The target is a phosphoribulokinase/uridine kinase domain-containing protein from a Candidatus Nealsonbacteria bacterium, and the sequence used here may be just one domain of it.

Target sequence: MTSFFLGIAGGSGTGKSTLAFALMDKYPKQISVLHFDDYQKKSGEIPILHGFENWDHPEAIDFEELIHDLNTLKNGETITVFTWCDERLNPDYAHKKKRVPMEIQPKAVIILEGYLTFYKPEVREFLDLMLYCDAPEEIRNQRRTKLRDEHYEEYIEKILRPMYNQYLEPTKQYAHHVIDITQFTKDELVLRIEKMLPFLRLDS

The site spanned helix, strand and loop. Its strands held the target's Thr80, Val81, Phe82, Val100 and Pro101, its helices Glu64, Glu65, His68 and Lys96, and its loops Lys42, Glu45, Asp62, Asn90, Tyr93, Lys98 and Arg99.

The binder was a 74-residue miniprotein, which began as: MKFKIEDFDIDEKSIKEMAERYKKNSSPEEIKELEKFLKPILQELINKAKETKDEKYATYGYNAYRFIRALRKR

Here is the predicted structure of the unmutated complex.
Amino acid sequence: MTSFFLGIAGGSGTGKSTLAFALMDKYPKQISVLHFDDYQKKSGEIPILHGFENWDHPEAIDFEELIHDLNTLKNGETITVFTWCDERLNPDYAHKKKRVPMEIQPKAVIILEGYLTFYKPEVREFLDLMLYCDAPEEIRNQRRTKLRDEHYEEYIEKILRPMYNQYLEPTKQYAHHVIDITQFTKDELVLRIEKMLPFLRLDS
Amino acid sequence: MKFKIEDFDIDEKSIKEMAERYKKNSSPEEIKELEKFLKPILQELINKAKETKDEKYATYGYNAYRFIRALRKR
């Protein structure tokens, strides 16, 4: 059985992870979620810009390992990730950033969600459907969890905004659908997306 | 050469140095065999982390995972 790969991209604060979890919680036997952020490199391995570790740069991501794991899943094999992106598995998510092991099974649908999901053509080649969650910067900043460092406004101005404009926003061009998240509730988005999934037609 | 779960009570520098030593002293085929040998150890660490909920096994597991990744990249 060949998995259907759904990519969900967009800036931090657009609700990508919440949407992916909502879909997986609704269809736990049919949907696995792979979090792009689980492939972030460690502190000390991250590019520095303006005195900050630049977590929003493509070099902050281990794309080689992501592509390896996507290949493994495409071949019908289970992978293991060490995640901090599932608050249910990592209760210290906000404080300690400790990673825990999680198995990702190649179910009927595999969701890859993250901000630079569409950046590499090698990653895009796995994706059967690409959705970009869009929102104005003000909305994204209001919805996003504050970073740990004390310089939240400075990080936004010197790192997040330039990296978004340079690397993330241009990937919108690859999306099959651009979704203005200000126009929909979470439940409305789930209903729209689930109709695009192959197993729903078979189960109904 | 055998690994035990306790061998992964190590820091980041030690992981990188260990991976470099094995890659320098091993053929590509030997590295692939080492990875196959390490997979059950990683699975044991994952299972112990889940079963005991002891943080050390999650840490050892992540270290073993990173060692395997480091072997793969070169």

Every structure and binding outcome described here was computed, and none was measured. A script chose the mutations, and each variant was built on and compared with the best design so far, called the baseline. The first baseline was the starting design, which could not be placed on the target with confidence.

## Variant 1: positions 46 and 66

The pair p.Ile46His and p.Arg66Lys was disfavored by the calculation. The first put a polar ring in place of a hydrophobic side chain in the binder's second helix, and the second kept a positive charge in its third helix but gave up the guanidinium group. With no reliable placement before or after, contacts could not explain the result, and neither mutation could be blamed alone. Both were dropped.

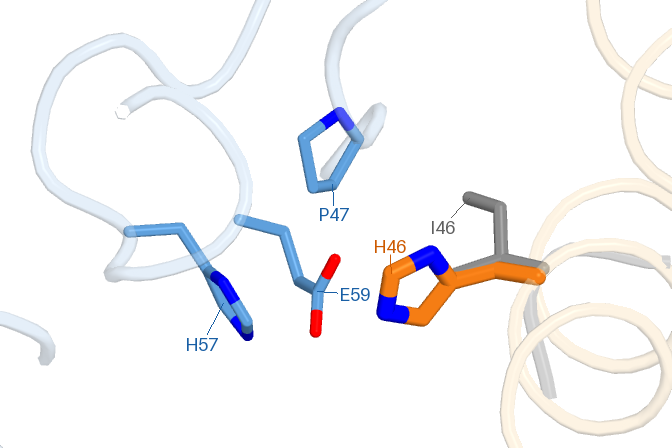
The p.Ile46His site near target Pro47, His57 and Glu59, with the old binder laid onto the new pose, the old side chain in gray, the new one in orange and target residues in blue. These views use one predicted model apiece and draw its polar contacts as dashes; the text goes by what most predictions agree on, which may be fewer bonds.

## Variant 2: position 12

With p.Glu12Tyr, in the first helix, the design scored level with the baseline. Where the glutamate had no dependable contacts to read, the tyrosine lay against the target's Glu45 and hydrogen-bonded to it. Tyrosine's hydroxyl is a reasonable partner for a carboxylate, but the pairing brought no overall gain, and Glu12 stayed.

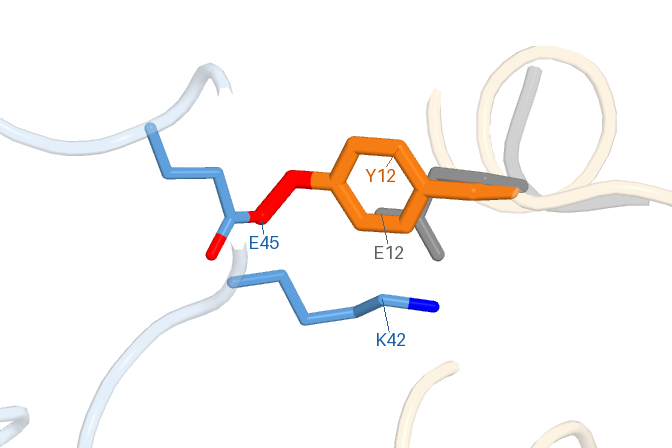
A close-up of p.Glu12Tyr with target Lys42 and Glu45.

## Variant 3: position 72

Predicted binding was essentially unchanged by p.Arg72Gln. This removed a positive charge near the end of the third helix while keeping a long, polar side chain. The binder's position was uncertain in both models, so little could be learned about this residue's role. Arg72 was retained.

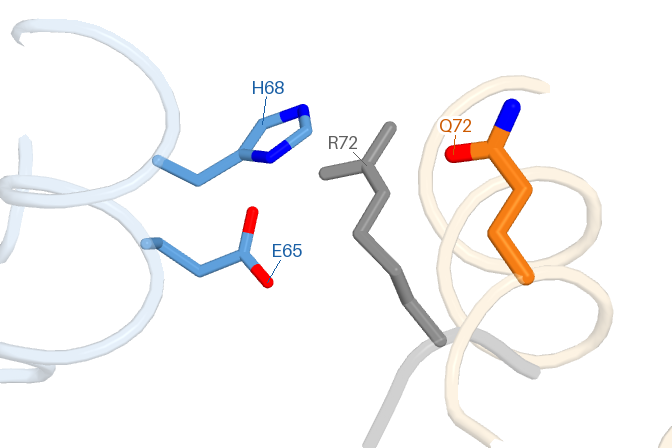
The p.Arg72Gln mutation alongside target Glu65 and His68.

## Variant 4: position 12

The mutation p.Glu12Asp was predicted to strengthen binding. The design now had a credible placement, in which Asp12 rested against the target's Lys42 and formed a salt bridge with it.

Glutamate carries the same charge, so charge alone could not account for the difference. Aspartate is one methylene shorter, and it may have held its carboxylate at a better distance from the lysine. This variant became the baseline.

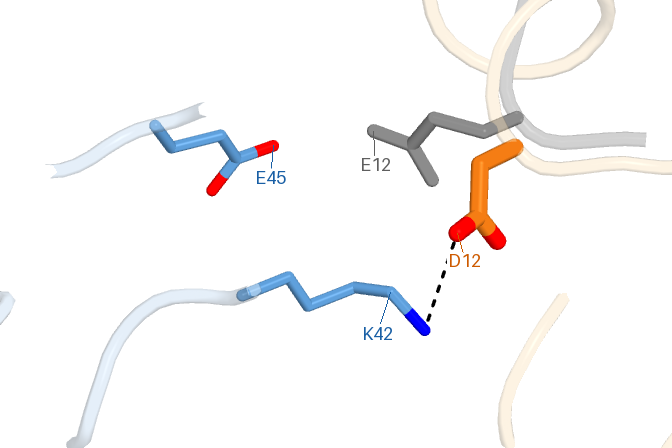
Target Lys42 and Glu45 drawn around p.Glu12Asp.

## Variant 5: position 62

The calculation strongly disfavored p.Tyr62Arg. In the baseline, Tyr62 on the third helix lay against the target's Phe82 and Arg99 and made a hydrogen bond to Arg99. With arginine there, the binder could no longer be positioned reliably.

Tyrosine offers a flat ring to both an aromatic neighbor and an arginine, along with a hydrogen-bonding hydroxyl. Losing that combination probably mattered, and a positive charge near Arg99 may have added to the cost. Tyr62 stayed.

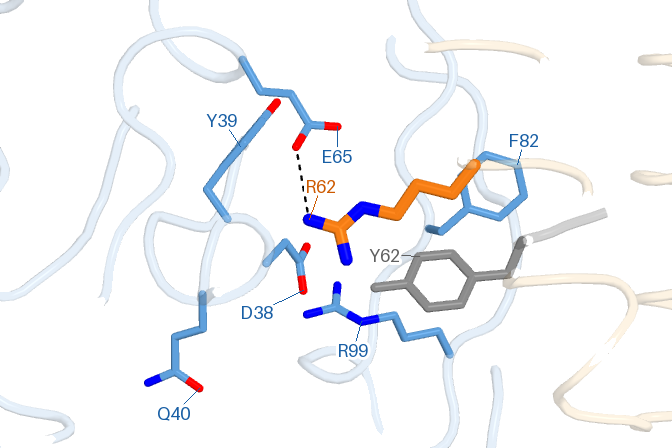
The p.Tyr62Arg site among target Asp38, Tyr39, Gln40, Glu65, Phe82 and Arg99.

## Variant 6: position 16

The variant carrying p.Lys16Asp scored below the baseline. Lys16, in the first helix, had only grazed the target's Glu45, whereas the aspartate formed a salt bridge with target Lys42. The binder's Lys53 also gained a bridge to target Asp92.

However, binder Asp12 and Arg66 both stopped packing against Lys42, and Arg66 lost its salt bridge to Glu45. The new acid seems to have competed for a lysine that was already engaged, disturbing more than it added. The mutation was discarded.

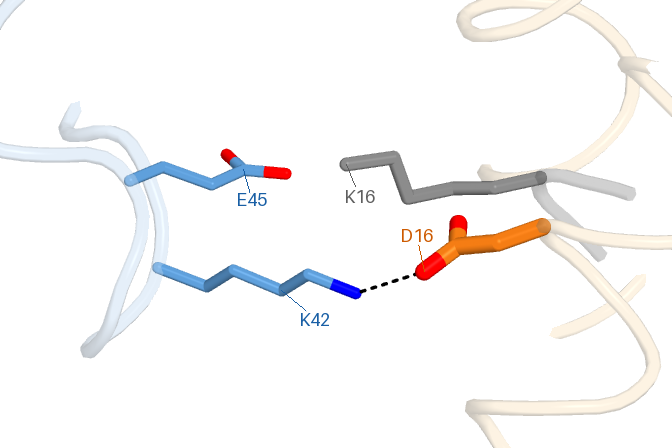
A view of p.Lys16Asp with target Lys42 and Glu45.

## Variant 7: position 49

Introducing p.Ala49Trp into the second helix lifted the design above the baseline. Alanine had just brushed the target's Pro101, while tryptophan settled against both Val100 and Pro101.

A broad indole ring suits such nonpolar side chains, and it probably covered surface that a methyl group could not reach. The gain came even though binder Arg66 lost its salt bridge to target Glu45. Trp49 was carried forward.

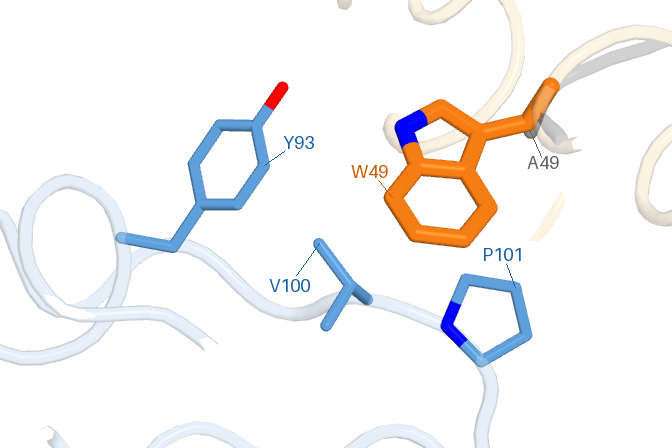
The p.Ala49Trp mutation with target Tyr93, Val100 and Pro101.

## Variant 8: position 61

Binding was predicted to weaken sharply with p.Gly61Glu. Gly61, in the third helix, had been in slight contact with the target's Phe82, and the glutamate variant had no trustworthy placement.

Having no side chain, glycine may have let the helix approach Phe82 closely. Glutamate would push both bulk and charge toward that nonpolar ring, though this variant could not separate the two effects. Gly61 was kept.

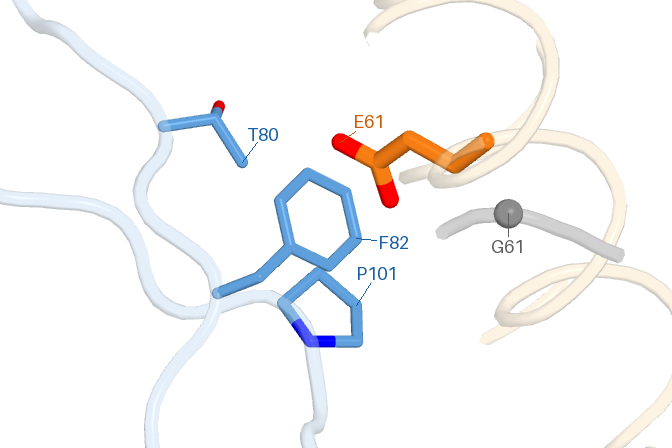
Target Thr80, Phe82 and Pro101 around p.Gly61Glu.

## Variant 9: positions 58 and 62

Together, p.Ala58Gly and p.Tyr62Ala scored far below the baseline. Ala58 had lightly touched the target's Phe82, Arg99, Val100 and Pro101, and Tyr62 had supplied its ring contacts with Phe82 and Arg99 and its hydrogen bond. Once both were trimmed, the model lost any dependable binding position.

Given variant 5, removing the tyrosine was a plausible cause. Glycine also tends to destabilize helices, however, so the cost could not be pinned on either mutation. Neither was kept.

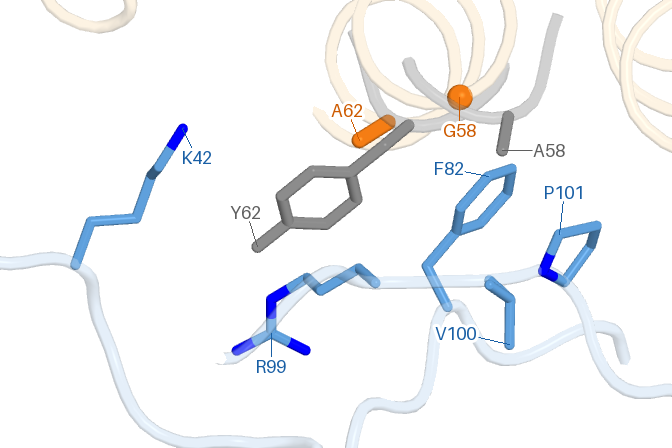
The p.Tyr62Ala and p.Ala58Gly sites with target Lys42, Phe82, Arg99, Val100 and Pro101.

## Variant 10: positions 37 and 58

The combination of p.Phe37Gln and p.Ala58Leu was favored by the calculation. Position 37, in the second helix, made no lasting contact with the target as either residue. At position 58, alanine's glancing contacts gave way to leucine packing against target Val100, a natural match between branched hydrophobic side chains.

Binder Arg66 also regained its bridge to target Glu45, although binder Asp12 now sat close to that same acid. Leucine was the more obvious explanation for the gain, but it was not tested alone. Both mutations entered the baseline.

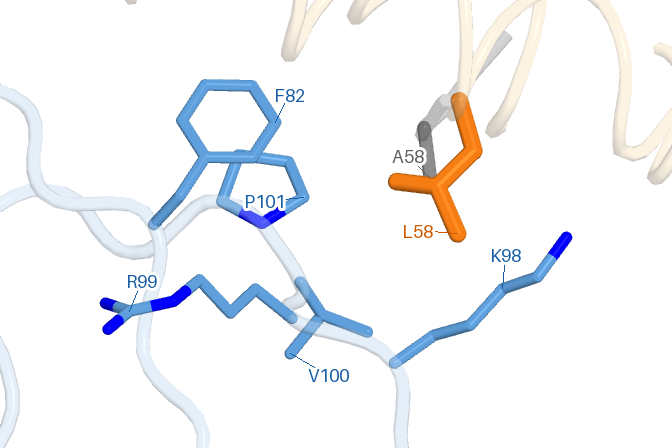
A close-up of p.Ala58Leu with target Phe82, Lys98, Arg99, Val100 and Pro101.

## Variant 11: position 69

The calculation was indifferent to p.Arg69His. Arg69, in the third helix, had formed a salt bridge with the target's Asp62 and leaned against Glu65. Histidine gave up the bridge but kept the contact with Glu65 and added a hydrogen bond to it. One polar interaction apparently made up for the other, and Arg69 remained.

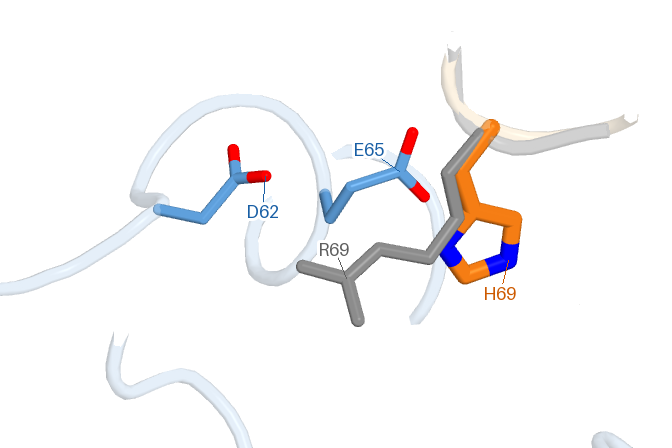
The p.Arg69His mutation beside target Asp62 and Glu65.

## Variant 12: position 57

Making p.Tyr57Ile left the design on a par with the baseline. Although this position adjoined Leu58 in the third helix, neither tyrosine nor isoleucine engaged the target consistently. Consecutive helix residues point about 100 degrees apart, so one can sit in an interface while its neighbor misses it. Tyr57 stayed.

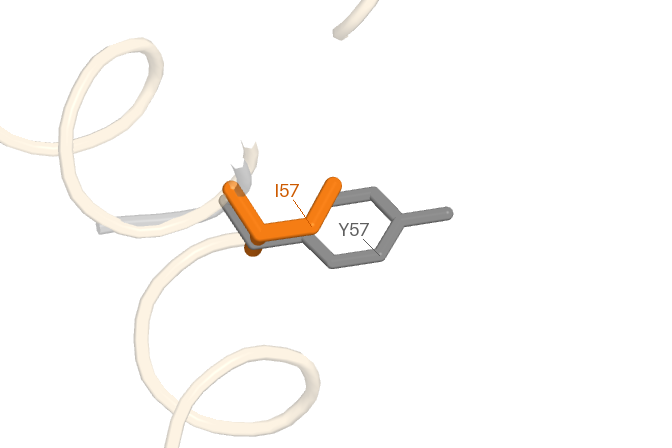
The p.Tyr57Ile site, with no target residue close enough to draw.

## Variant 13: position 24

No appreciable change in predicted binding followed p.Lys24Ala. This first-helix position had no stable contact with the target before or after, so removing its long, charged side chain cost no direct interaction. The baseline kept Lys24.

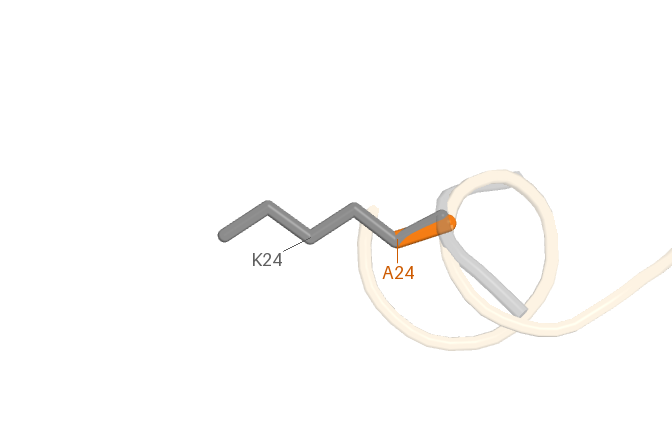
A view of p.Lys24Ala, where no target residue lies near enough to be shown.

## Variant 14: position 16

The p.Lys16Gln variant scored about the same as the baseline. By this stage Lys16 formed a salt bridge with the target's Glu45, and glutamine made no persistent contact in its place.

The bridge therefore seemed to be worth little, as is common for ion pairs exposed to water. It also suggested that the penalty in variant 6 came from adding an acid more than from removing the lysine. Lys16 was retained.

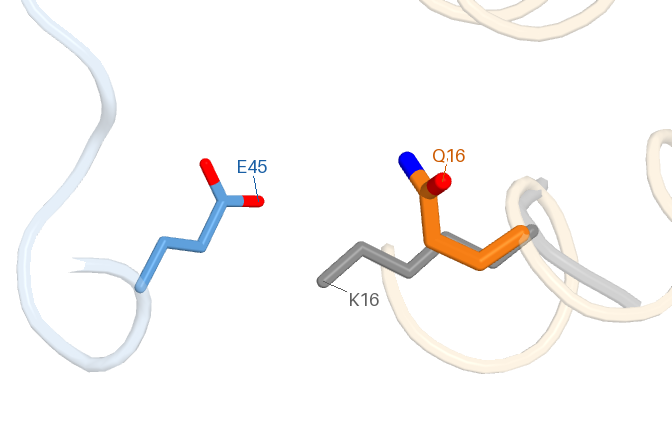
The p.Lys16Gln mutation with target Glu45.

## Variant 15: positions 1, 40, 54 and 59

Applied together, p.Met1His, p.Pro40Val, p.Asp54Glu and p.Thr59Asp were predicted to strengthen binding. The loop positions 1 and 54 and the second-helix position 40 had no regular contact with the target in either design. Thr59, in the third helix, had none either, but Asp59 formed a salt bridge with target Lys98. The binder's Glu55 and Leu58 also came to rest against that lysine.

Lysine offers a charged tip and a nonpolar stem, and this arrangement could use both. Replacing a proline may also have steadied the second helix, and no single mutation could be credited. All four were kept.

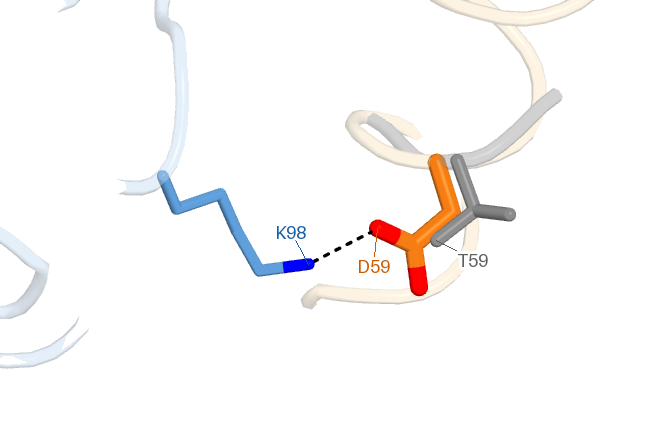
A close-up of p.Thr59Asp with target Lys98.

## What this target wants from a binder

Variant 15 was the best design overall. It scored far above the start and had a confidently predicted interface.

Final sequence: HKFKIEDFDIDDKSIKEMAERYKKNSSPEEIKELEKQLKVILQELINKWKETKEEKYLDYGYNAYRFIRALRKR

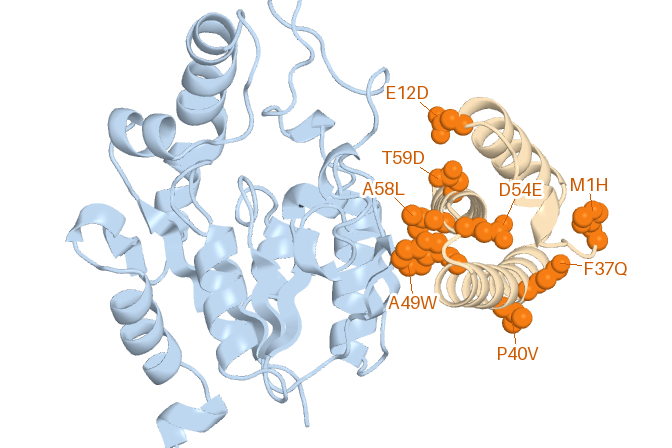
The whole final complex, with the target in pale blue, the binder in pale orange and the side chains that differ from the start as orange spheres.

The predictions favored a hydrophobic center built from the binder's second and third helices. Tyr62 met the target's Phe82 and Arg99, and both variants that replaced it fared much worse. Position 49 suited a large aromatic, with Trp49 ultimately reaching target Asn90, Tyr93, Val100 and Pro101. Position 58 appeared to suit a branched hydrophobe, with Leu58 against target Tyr93, Lys98 and Val100. Binder Leu42, Ile46 and Tyr65 completed the cover over target Val81, Phe82 and Pro101, though none was tested alone.

Around that center, the models favored complementary charges. A short acid suited binder position 12, beside target Lys42, although its salt bridge was absent from the final model. Binder Asp59 paired with target Lys98, and Glu55 with both Lys96 and Lys98. On the acidic side, binder Arg69 and Lys73 bridged to target Asp62, Arg72 to Glu65, and Lys16 and Arg66 to Glu45. Some of these pairs seemed dispensable, since Gln16 and His69 were tolerated. Like charges also remained close, with binder Asp12 near target Glu45 and binder Arg66 near target Lys42.

The calculations argued against replacing Tyr62, putting a bulky, charged residue at Gly61, or adding an acid at position 16. The substitutions at 24 and 57, away from the contact surface, made little difference. The preferred binder covered the target's nonpolar strand residues snugly and placed its charges where they left neighboring contacts intact.